Mutational analysis of a nanobody designed against a Bradyrhizobium cold-shock protein

The target is a cold-shock protein from Bradyrhizobium, possibly a single domain of it, with the sequence: MKTGRIISYNNDRGFGWLRNSDGGPDLFVHVSEFPRGYDPVIGQNVSFEIEFDDRRGKTKAVGVRLI

The starting binder is a 126-residue nanobody with the sequence: DVQLVESGGGLVQAGGSLRVSCAASGRTFSNQAIGWFRQAPGKEREFVAAINWGSGSTYYADSVKGRFTISRDSAKNTVYLQMNSLKPEDTAVYYCAAGTYWAEDWLDDPDVYVYWGQGTQVTVSS

Co-folded model of the target and the binder:
Amino acid sequence: MKTGRIISYNNDRGFGWLRNSDGGPDLFVHVSEFPRGYDPVIGQNVSFEIEFDDRRGKTKAVGVRLI
Amino acid sequence: DVQLVESGGGLVQAGGSLRVSCAASGRTFSNQAIGWFRQAPGKEREFVAAINWGSGSTYYADSVKGRFTISRDSAKNTVYLQMNSLKPEDTAVYYCAAGTYWAEDWLDDPDVYVYWGQGTQVTVSS
């Protein structure tokens, strides 16, 4: 389990970026990973898991929860 | 919304130089990436270079390092790609793209760029 905050979100494309509290690289997140009914807000503190996207060869954030 | 218009493409002999431009209109945010991609016939779209609009930080594909320089003119809201020592393999349609957050691990992925220009043809003859 990782923690961080939402630093960028694009409503039209349905993705954004999380700042990892651990000081690692910023992480891509798809809108589908947010809680049902949540409208992403810049600055929201979250918990998440990191998953490797085999198709892109890159890591991403999944399973986002508000904290 | 951002609109991007490329210009400056053309025919040039190998070893020559060419500068392409990307004029941006509309609102751009600081820490936003503006980049160049290219696509040759029968190939997938390939990352070339990106610049952080706010900071001026740059990032280059290995295949163009030392030959290409990306720059910006914030007063004209324009990004340039200076291409020197051109090779036939640089022949492609060059696309300007914008709107992604500056995340260096992701700058080479076209899927995270929101806005795209129509492209400008660069042809390098041997």

The site lies mainly on the target's strands, where Phe15, Trp17 and Phe28 form an aromatic patch. Around it are Ile7, Ser8, Asn10, Arg19, Lys58 and Thr59 in strands, and Arg13, Asp26 and Arg56 in loops. The nanobody meets this surface through its third complementarity-determining loop, CDR3. Its Tyr101, Ala103, Trp106 and Val112 gather around target Trp17, while its Asp108, Asp109 and Asp111 pair with target Lys58 or Arg56. Numbering is sequential along each chain and follows no antibody scheme.

All structures and binding outcomes described here are computed predictions, and none has been measured. Each candidate is made from the best design so far, called the template, and is compared with it.

The p.Asp105Tyr + p.Trp106Tyr + p.Asp108Ile candidate is predicted to bind worse than the template and is dropped. In the template, binder Trp106 lies against target Trp17, Phe28, Arg56 and Lys58, and that lysine also bonds to the binder's Asp105 backbone and Asp108 carboxylate. A smaller ring and a lost charge could both loosen this region, but the candidate cannot be placed reliably on the target and the causes cannot be separated.

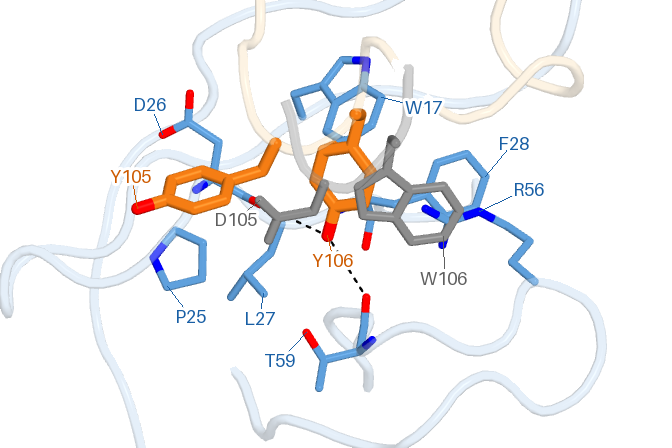
Mutations p.Trp106Tyr and p.Asp105Tyr near target Trp17, Phe28 and Arg56, with old side chains in gray, new ones in orange and target residues in blue. The close-ups each come from a single predicted structure, whose polar contacts are dashed; a bond that most other predictions lack is treated as absent in the text.

If p.Tyr101Arg + p.Asp108Ser is tested, it is expected to come out about level with the template, so neither mutation is kept. Binder Tyr101 hydrogen-bonds to target Arg19 and Asp26, whereas arginine forms a salt bridge with Asp26 but brings a like charge close to Arg19. Ser108 gives up the salt bridge to target Lys58. Elsewhere, the bridges to target Arg56 disappear and hydrogen bonds to Thr59 appear, so gains and losses may cancel.

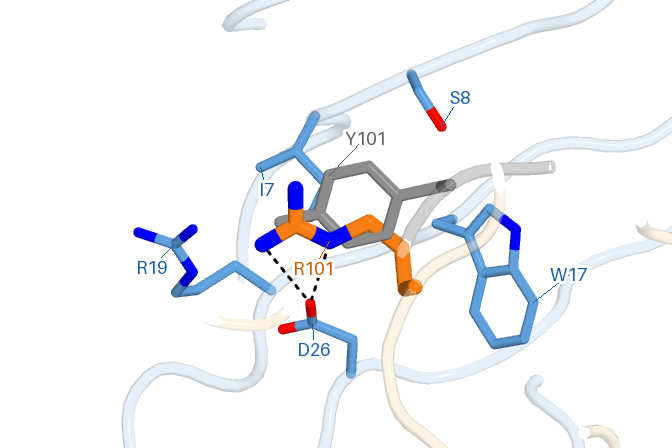
Mutation p.Tyr101Arg beside target Ile7, Trp17, Arg19 and Asp26.

Set against the template, p.Tyr101His outperforms it in predicted binding and is carried forward. Histidine keeps the packing against target Ile7, Trp17 and Asp26 and the hydrogen bond to Asp26, while giving up contact with Ser8 and Arg19. Binder Trp106 also gains a hydrogen bond to the backbone of target Thr59. The smaller polar ring may let the loop settle more comfortably.

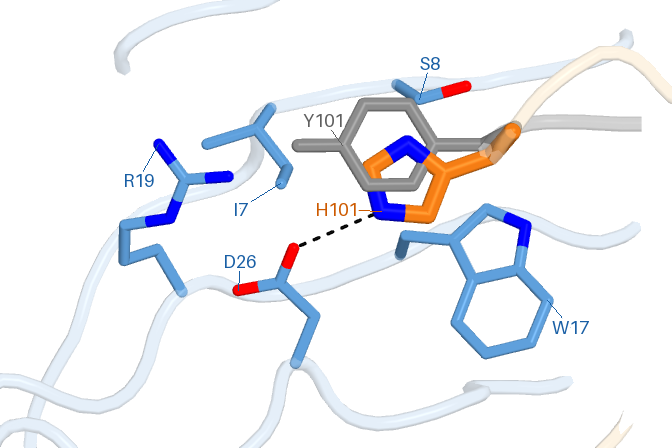
Mutation p.Tyr101His among target Ile7, Ser8, Trp17, Arg19 and Asp26.

For p.Ala103Ile + p.Asp111Trp + p.Tyr113Glu, modelled binding is far weaker than that of the template, and the set is discarded. It enlarges a small residue resting on target Trp17 and removes the salt bridge from binder Asp111 to target Arg56. It also puts a charge at position 113, whose backbone bonds to target Arg13. Crowding is plausible, but no dependable arrangement of the complex emerges to confirm it.

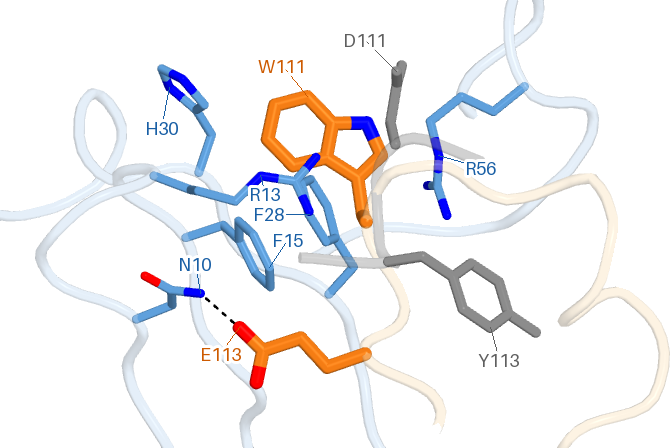
Mutations p.Asp111Trp and p.Tyr113Glu with target Arg13, Phe15, Phe28 and Arg56.

The pair p.His101Tyr + p.Trp106Ile greatly weakens predicted affinity and is rejected. The binder's placement becomes uncertain. Since Tyr101 merely restores the starting residue, which supported a defined interface, the larger share of the loss probably belongs to Ile106. Isoleucine has neither the broad ring that spans target Trp17 and Phe28 nor a side-chain donor for the Thr59 backbone.

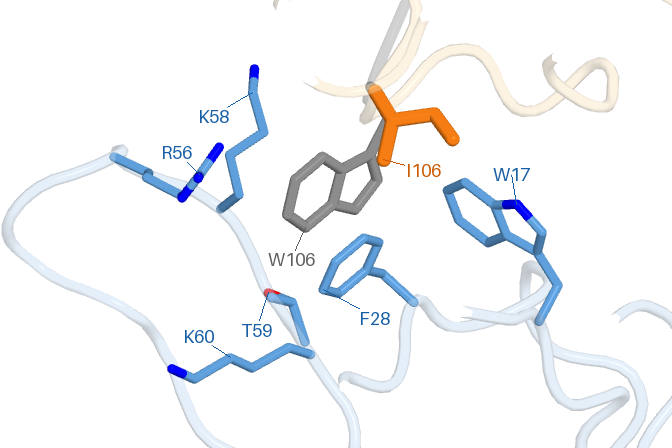
Mutation p.Trp106Ile, laid onto the earlier design's pose, with target Trp17, Phe28, Lys58 and Thr59.

The p.Asp105Glu + p.Tyr113Trp candidate brings no clear gain or loss in predicted binding, and the template stays. The longer Glu105 lies against target Lys58 and Thr59 and hydrogen-bonds to the latter. Trp113 preserves the backbone bond to target Arg13, although binder Val114 loses its contact with that arginine. Added contacts evidently need not improve a design.

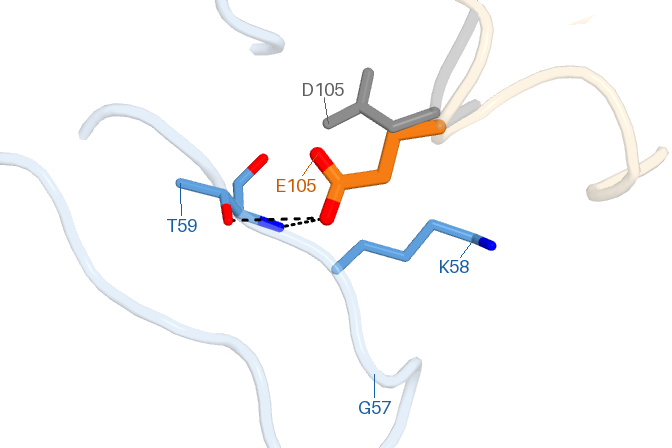
Mutation p.Asp105Glu next to target Gly57, Lys58 and Thr59.

If p.Ala103Phe + p.Asp111Ile + p.Val112Met is tested, it is expected to fall far behind the template, and it is not retained. Binder Ala103 and Val112 both rest on the target's aromatic patch, where longer side chains may not fit together, and Ile111 cannot form a salt bridge with target Arg56. These explanations are tentative because the new complex is poorly defined.

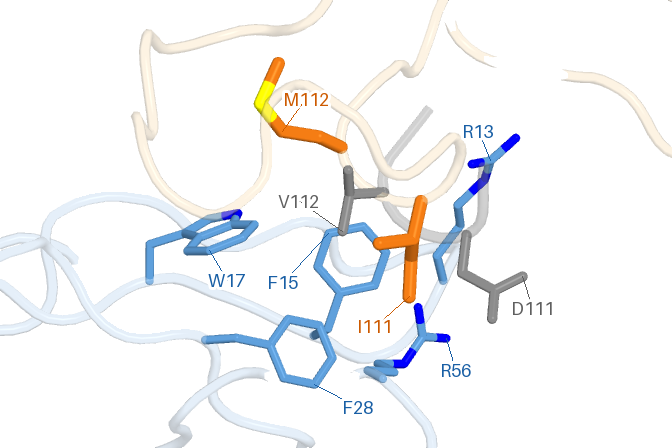
Mutations p.Asp111Ile and p.Val112Met with target Phe15, Trp17, Phe28 and Arg56.

Set against the template, p.Val112Ile roughly matches it in predicted binding and is not adopted. Isoleucine touches target Trp17 and Phe28 just as valine does. The patch appears to tolerate the extra carbon without rewarding it in this template.

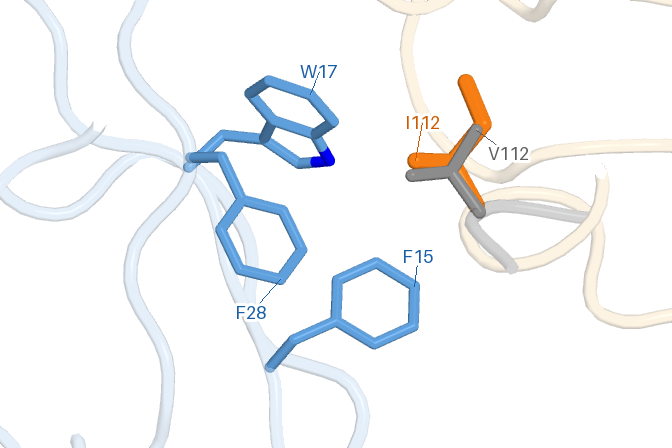
Mutation p.Val112Ile facing target Phe15, Trp17 and Phe28.

For p.Trp106Gln, computed binding is far weaker than that of the template, so tryptophan stays. This mutation alone leaves the binder without a reliable position on the target. Glutamine could still donate a hydrogen bond, which suggests that the main loss is the large ring surface set against target Trp17, Phe28, Arg56 and Lys58.

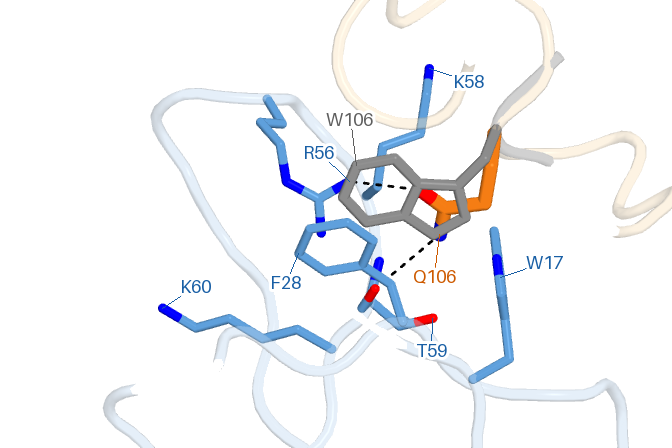
Mutation p.Trp106Gln among target Trp17, Phe28, Arg56 and Lys58.

The mutation p.Asp111Tyr improves predicted affinity and enters the template. Tyrosine gives up the salt bridge to target Arg56 but lays its ring against Phe15 and Phe28. It keeps its backbone bond to target Arg13 and adds a hydrogen bond to that residue's main chain. Elsewhere, binder Asp105 gains bonds to target Thr59, and binder Trp106 loses contact with Arg56. Covering more of the aromatic patch seems to be worth more here than the charge pair.

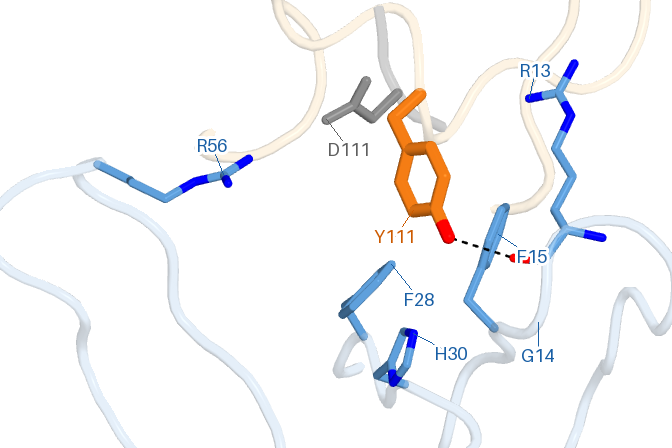
Mutation p.Asp111Tyr beside target Arg13, Phe15, Phe28 and Arg56.

The p.Gln32Asn + p.Val112Ile candidate is predicted to bind better and becomes the template. The contacts do not explain why. Binder residue 32, in CDR1, makes no lasting contact in either form. Ile112 keeps target Trp17 and Phe28 but lacks the Phe15 contact that valine has in the preceding template, and binder His101 loses its hydrogen bond to target Asp26. Isoleucine alone was neutral before Tyr111 arrived, so the gain could reflect its new neighbour, Asn32, or both.

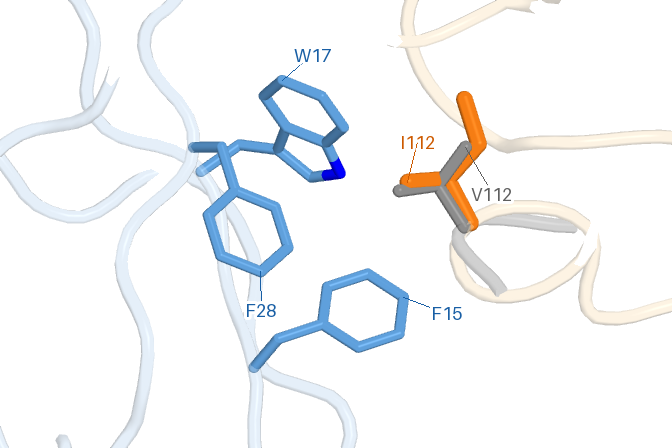
Mutation p.Val112Ile with the target's Phe15, Trp17 and Phe28.

If p.His101Ala + p.Trp106Tyr is tested, it is expected to come out behind the template, and it is set aside. Tyr106 reproduces much of tryptophan's packing and its bond to the target Thr59 backbone. However, Ala101 no longer reaches target Ile7, and binder Tyr111 leaves target Phe28. New hydrogen bonds from binder Thr100 and Trp102 to target Ser8 and Asp26, respectively, apparently fail to compensate.

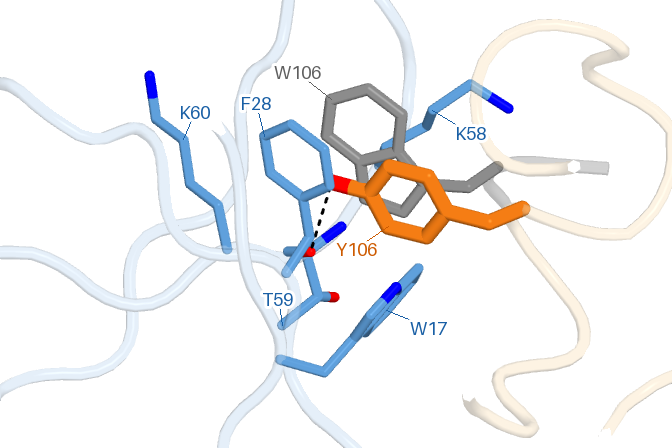
Mutation p.Trp106Tyr near target Trp17, Phe28, Lys58 and Thr59.

Set against the template, p.His101Thr + p.Asp105Asn underperforms it by a wide margin in predicted binding and is dropped. Thr101 retains target Trp17 but loses Ile7 and Asp26, while Asn105 keeps only its backbone bond to target Lys58 and lets go of Thr59. A hydrogen bond from binder Asn31 to target Asp26 also disappears. The interface seems to loosen in separate places, and neither mutation can be blamed alone.

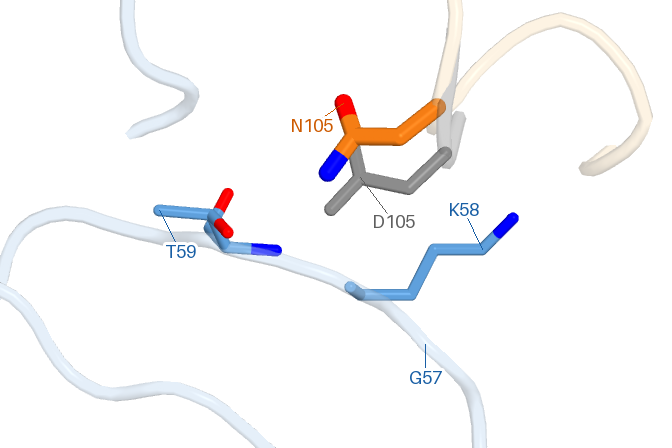
Mutation p.Asp105Asn next to target Gly57, Lys58 and Thr59.

For p.Asn32Gln + p.Thr100Asn + p.Tyr113Trp, modelled binding is stronger than that of the template, and all are carried forward, restoring the original Gln32. Binder Thr100 only grazes target Ser8 and Trp17, whereas Asn100 hydrogen-bonds to target Asn10. Trp113 keeps the backbone bond to target Arg13. Binder His101 regains its bond to target Asp26, and binder Trp106 and Tyr111 meet target Arg56, although the bonds from binder Asn31 to Asp26 and from Asp105 to Thr59 are lost. The new amide at position 100 is a plausible contributor, but no candidate isolates it.

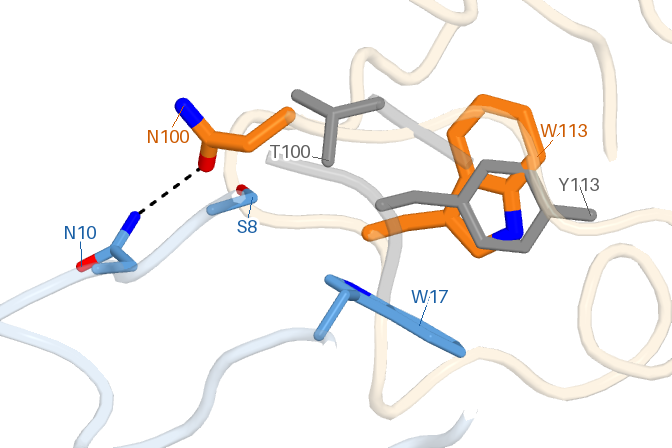
Mutations p.Thr100Asn and p.Tyr113Trp with target Ser8, Asn10 and Trp17.

The pair p.Thr28Ile + p.Ala33Pro improves predicted affinity and joins the template. Both positions are in CDR1, and neither holds a steady contact with the target before or after mutation. Proline might stiffen the backbone near CDR3, but the contacts offer no explanation.

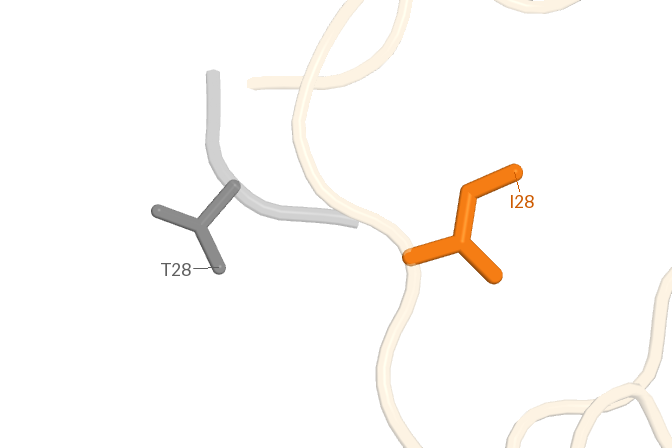
Mutation p.Thr28Ile, with the old binder laid onto the new pose and no target residue near enough to draw.

The p.Ala103Tyr candidate is predicted to bind far worse and is discarded. Tyrosine still touches target Trp17 and also reaches Pro25, and binder Tyr111 gains a bond to the target Arg13 backbone. However, binder Asn100 loses its bond to target Asn10, and His101 leaves target Ile7. The bulky ring probably displaces this stretch of CDR3, consistent with the losses in candidates carrying isoleucine or phenylalanine here.

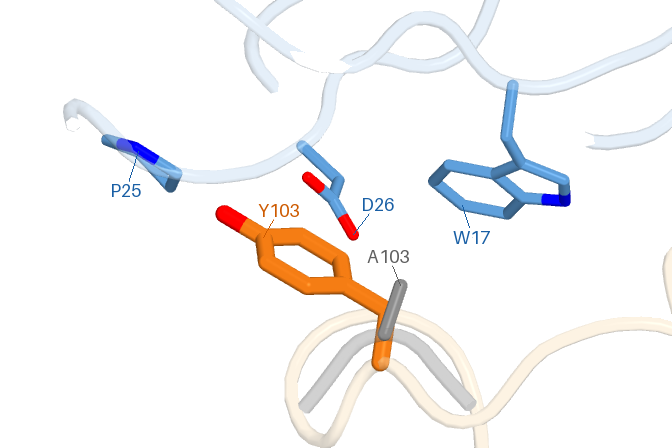
Mutation p.Ala103Tyr beside target Trp17, Pro25 and Asp26.

The best design overall is p.Thr28Ile + p.Ala33Pro + p.Thr100Asn + p.Tyr101His + p.Asp111Tyr + p.Val112Ile + p.Tyr113Trp. It is predicted to bind far better than the starting nanobody, and its interface is modelled with confidence.

Its sequence is: DVQLVESGGGLVQAGGSLRVSCAASGRIFSNQPIGWFRQAPGKEREFVAAINWGSGSTYYADSVKGRFTISRDSAKNTVYLQMNSLKPEDTAVYYCAAGNHWAEDWLDDPYIWVYWGQGTQVTVSS

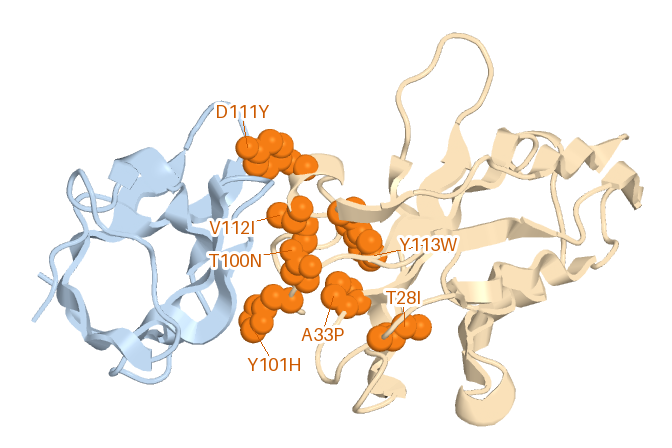
The whole final complex, with the target in pale blue, the binder in pale orange and side chains that differ from the start as orange spheres.

The predictions favor a binder whose CDR3 covers target Phe15, Trp17 and Phe28 with well-fitted hydrophobic side chains. This means tryptophan at 106, tyrosine at 111, isoleucine or valine at 112, and a residue as small as alanine at 103. At position 101 they favor histidine, a compact polar ring that reaches target Ile7, Trp17 and Asp26.

Around this core, the favored design places Asn100 against target Asn10 and pairs Asp108 and Asp109 with target Lys58 and Arg56, although the separate value of these contacts is not established. Binder positions 105 and 113 bond through their backbones and appear to tolerate an exchange of acid for acid or ring for ring. Ile28 and Pro33 help as a pair without steadily touching the target.

The predictions argue most clearly against removing the large ring at 106 or adding bulk at 103. Less certainly, they disfavor small residues at 101, and tryptophan or isoleucine at 111, all of which fare poorly but appear only alongside other mutations.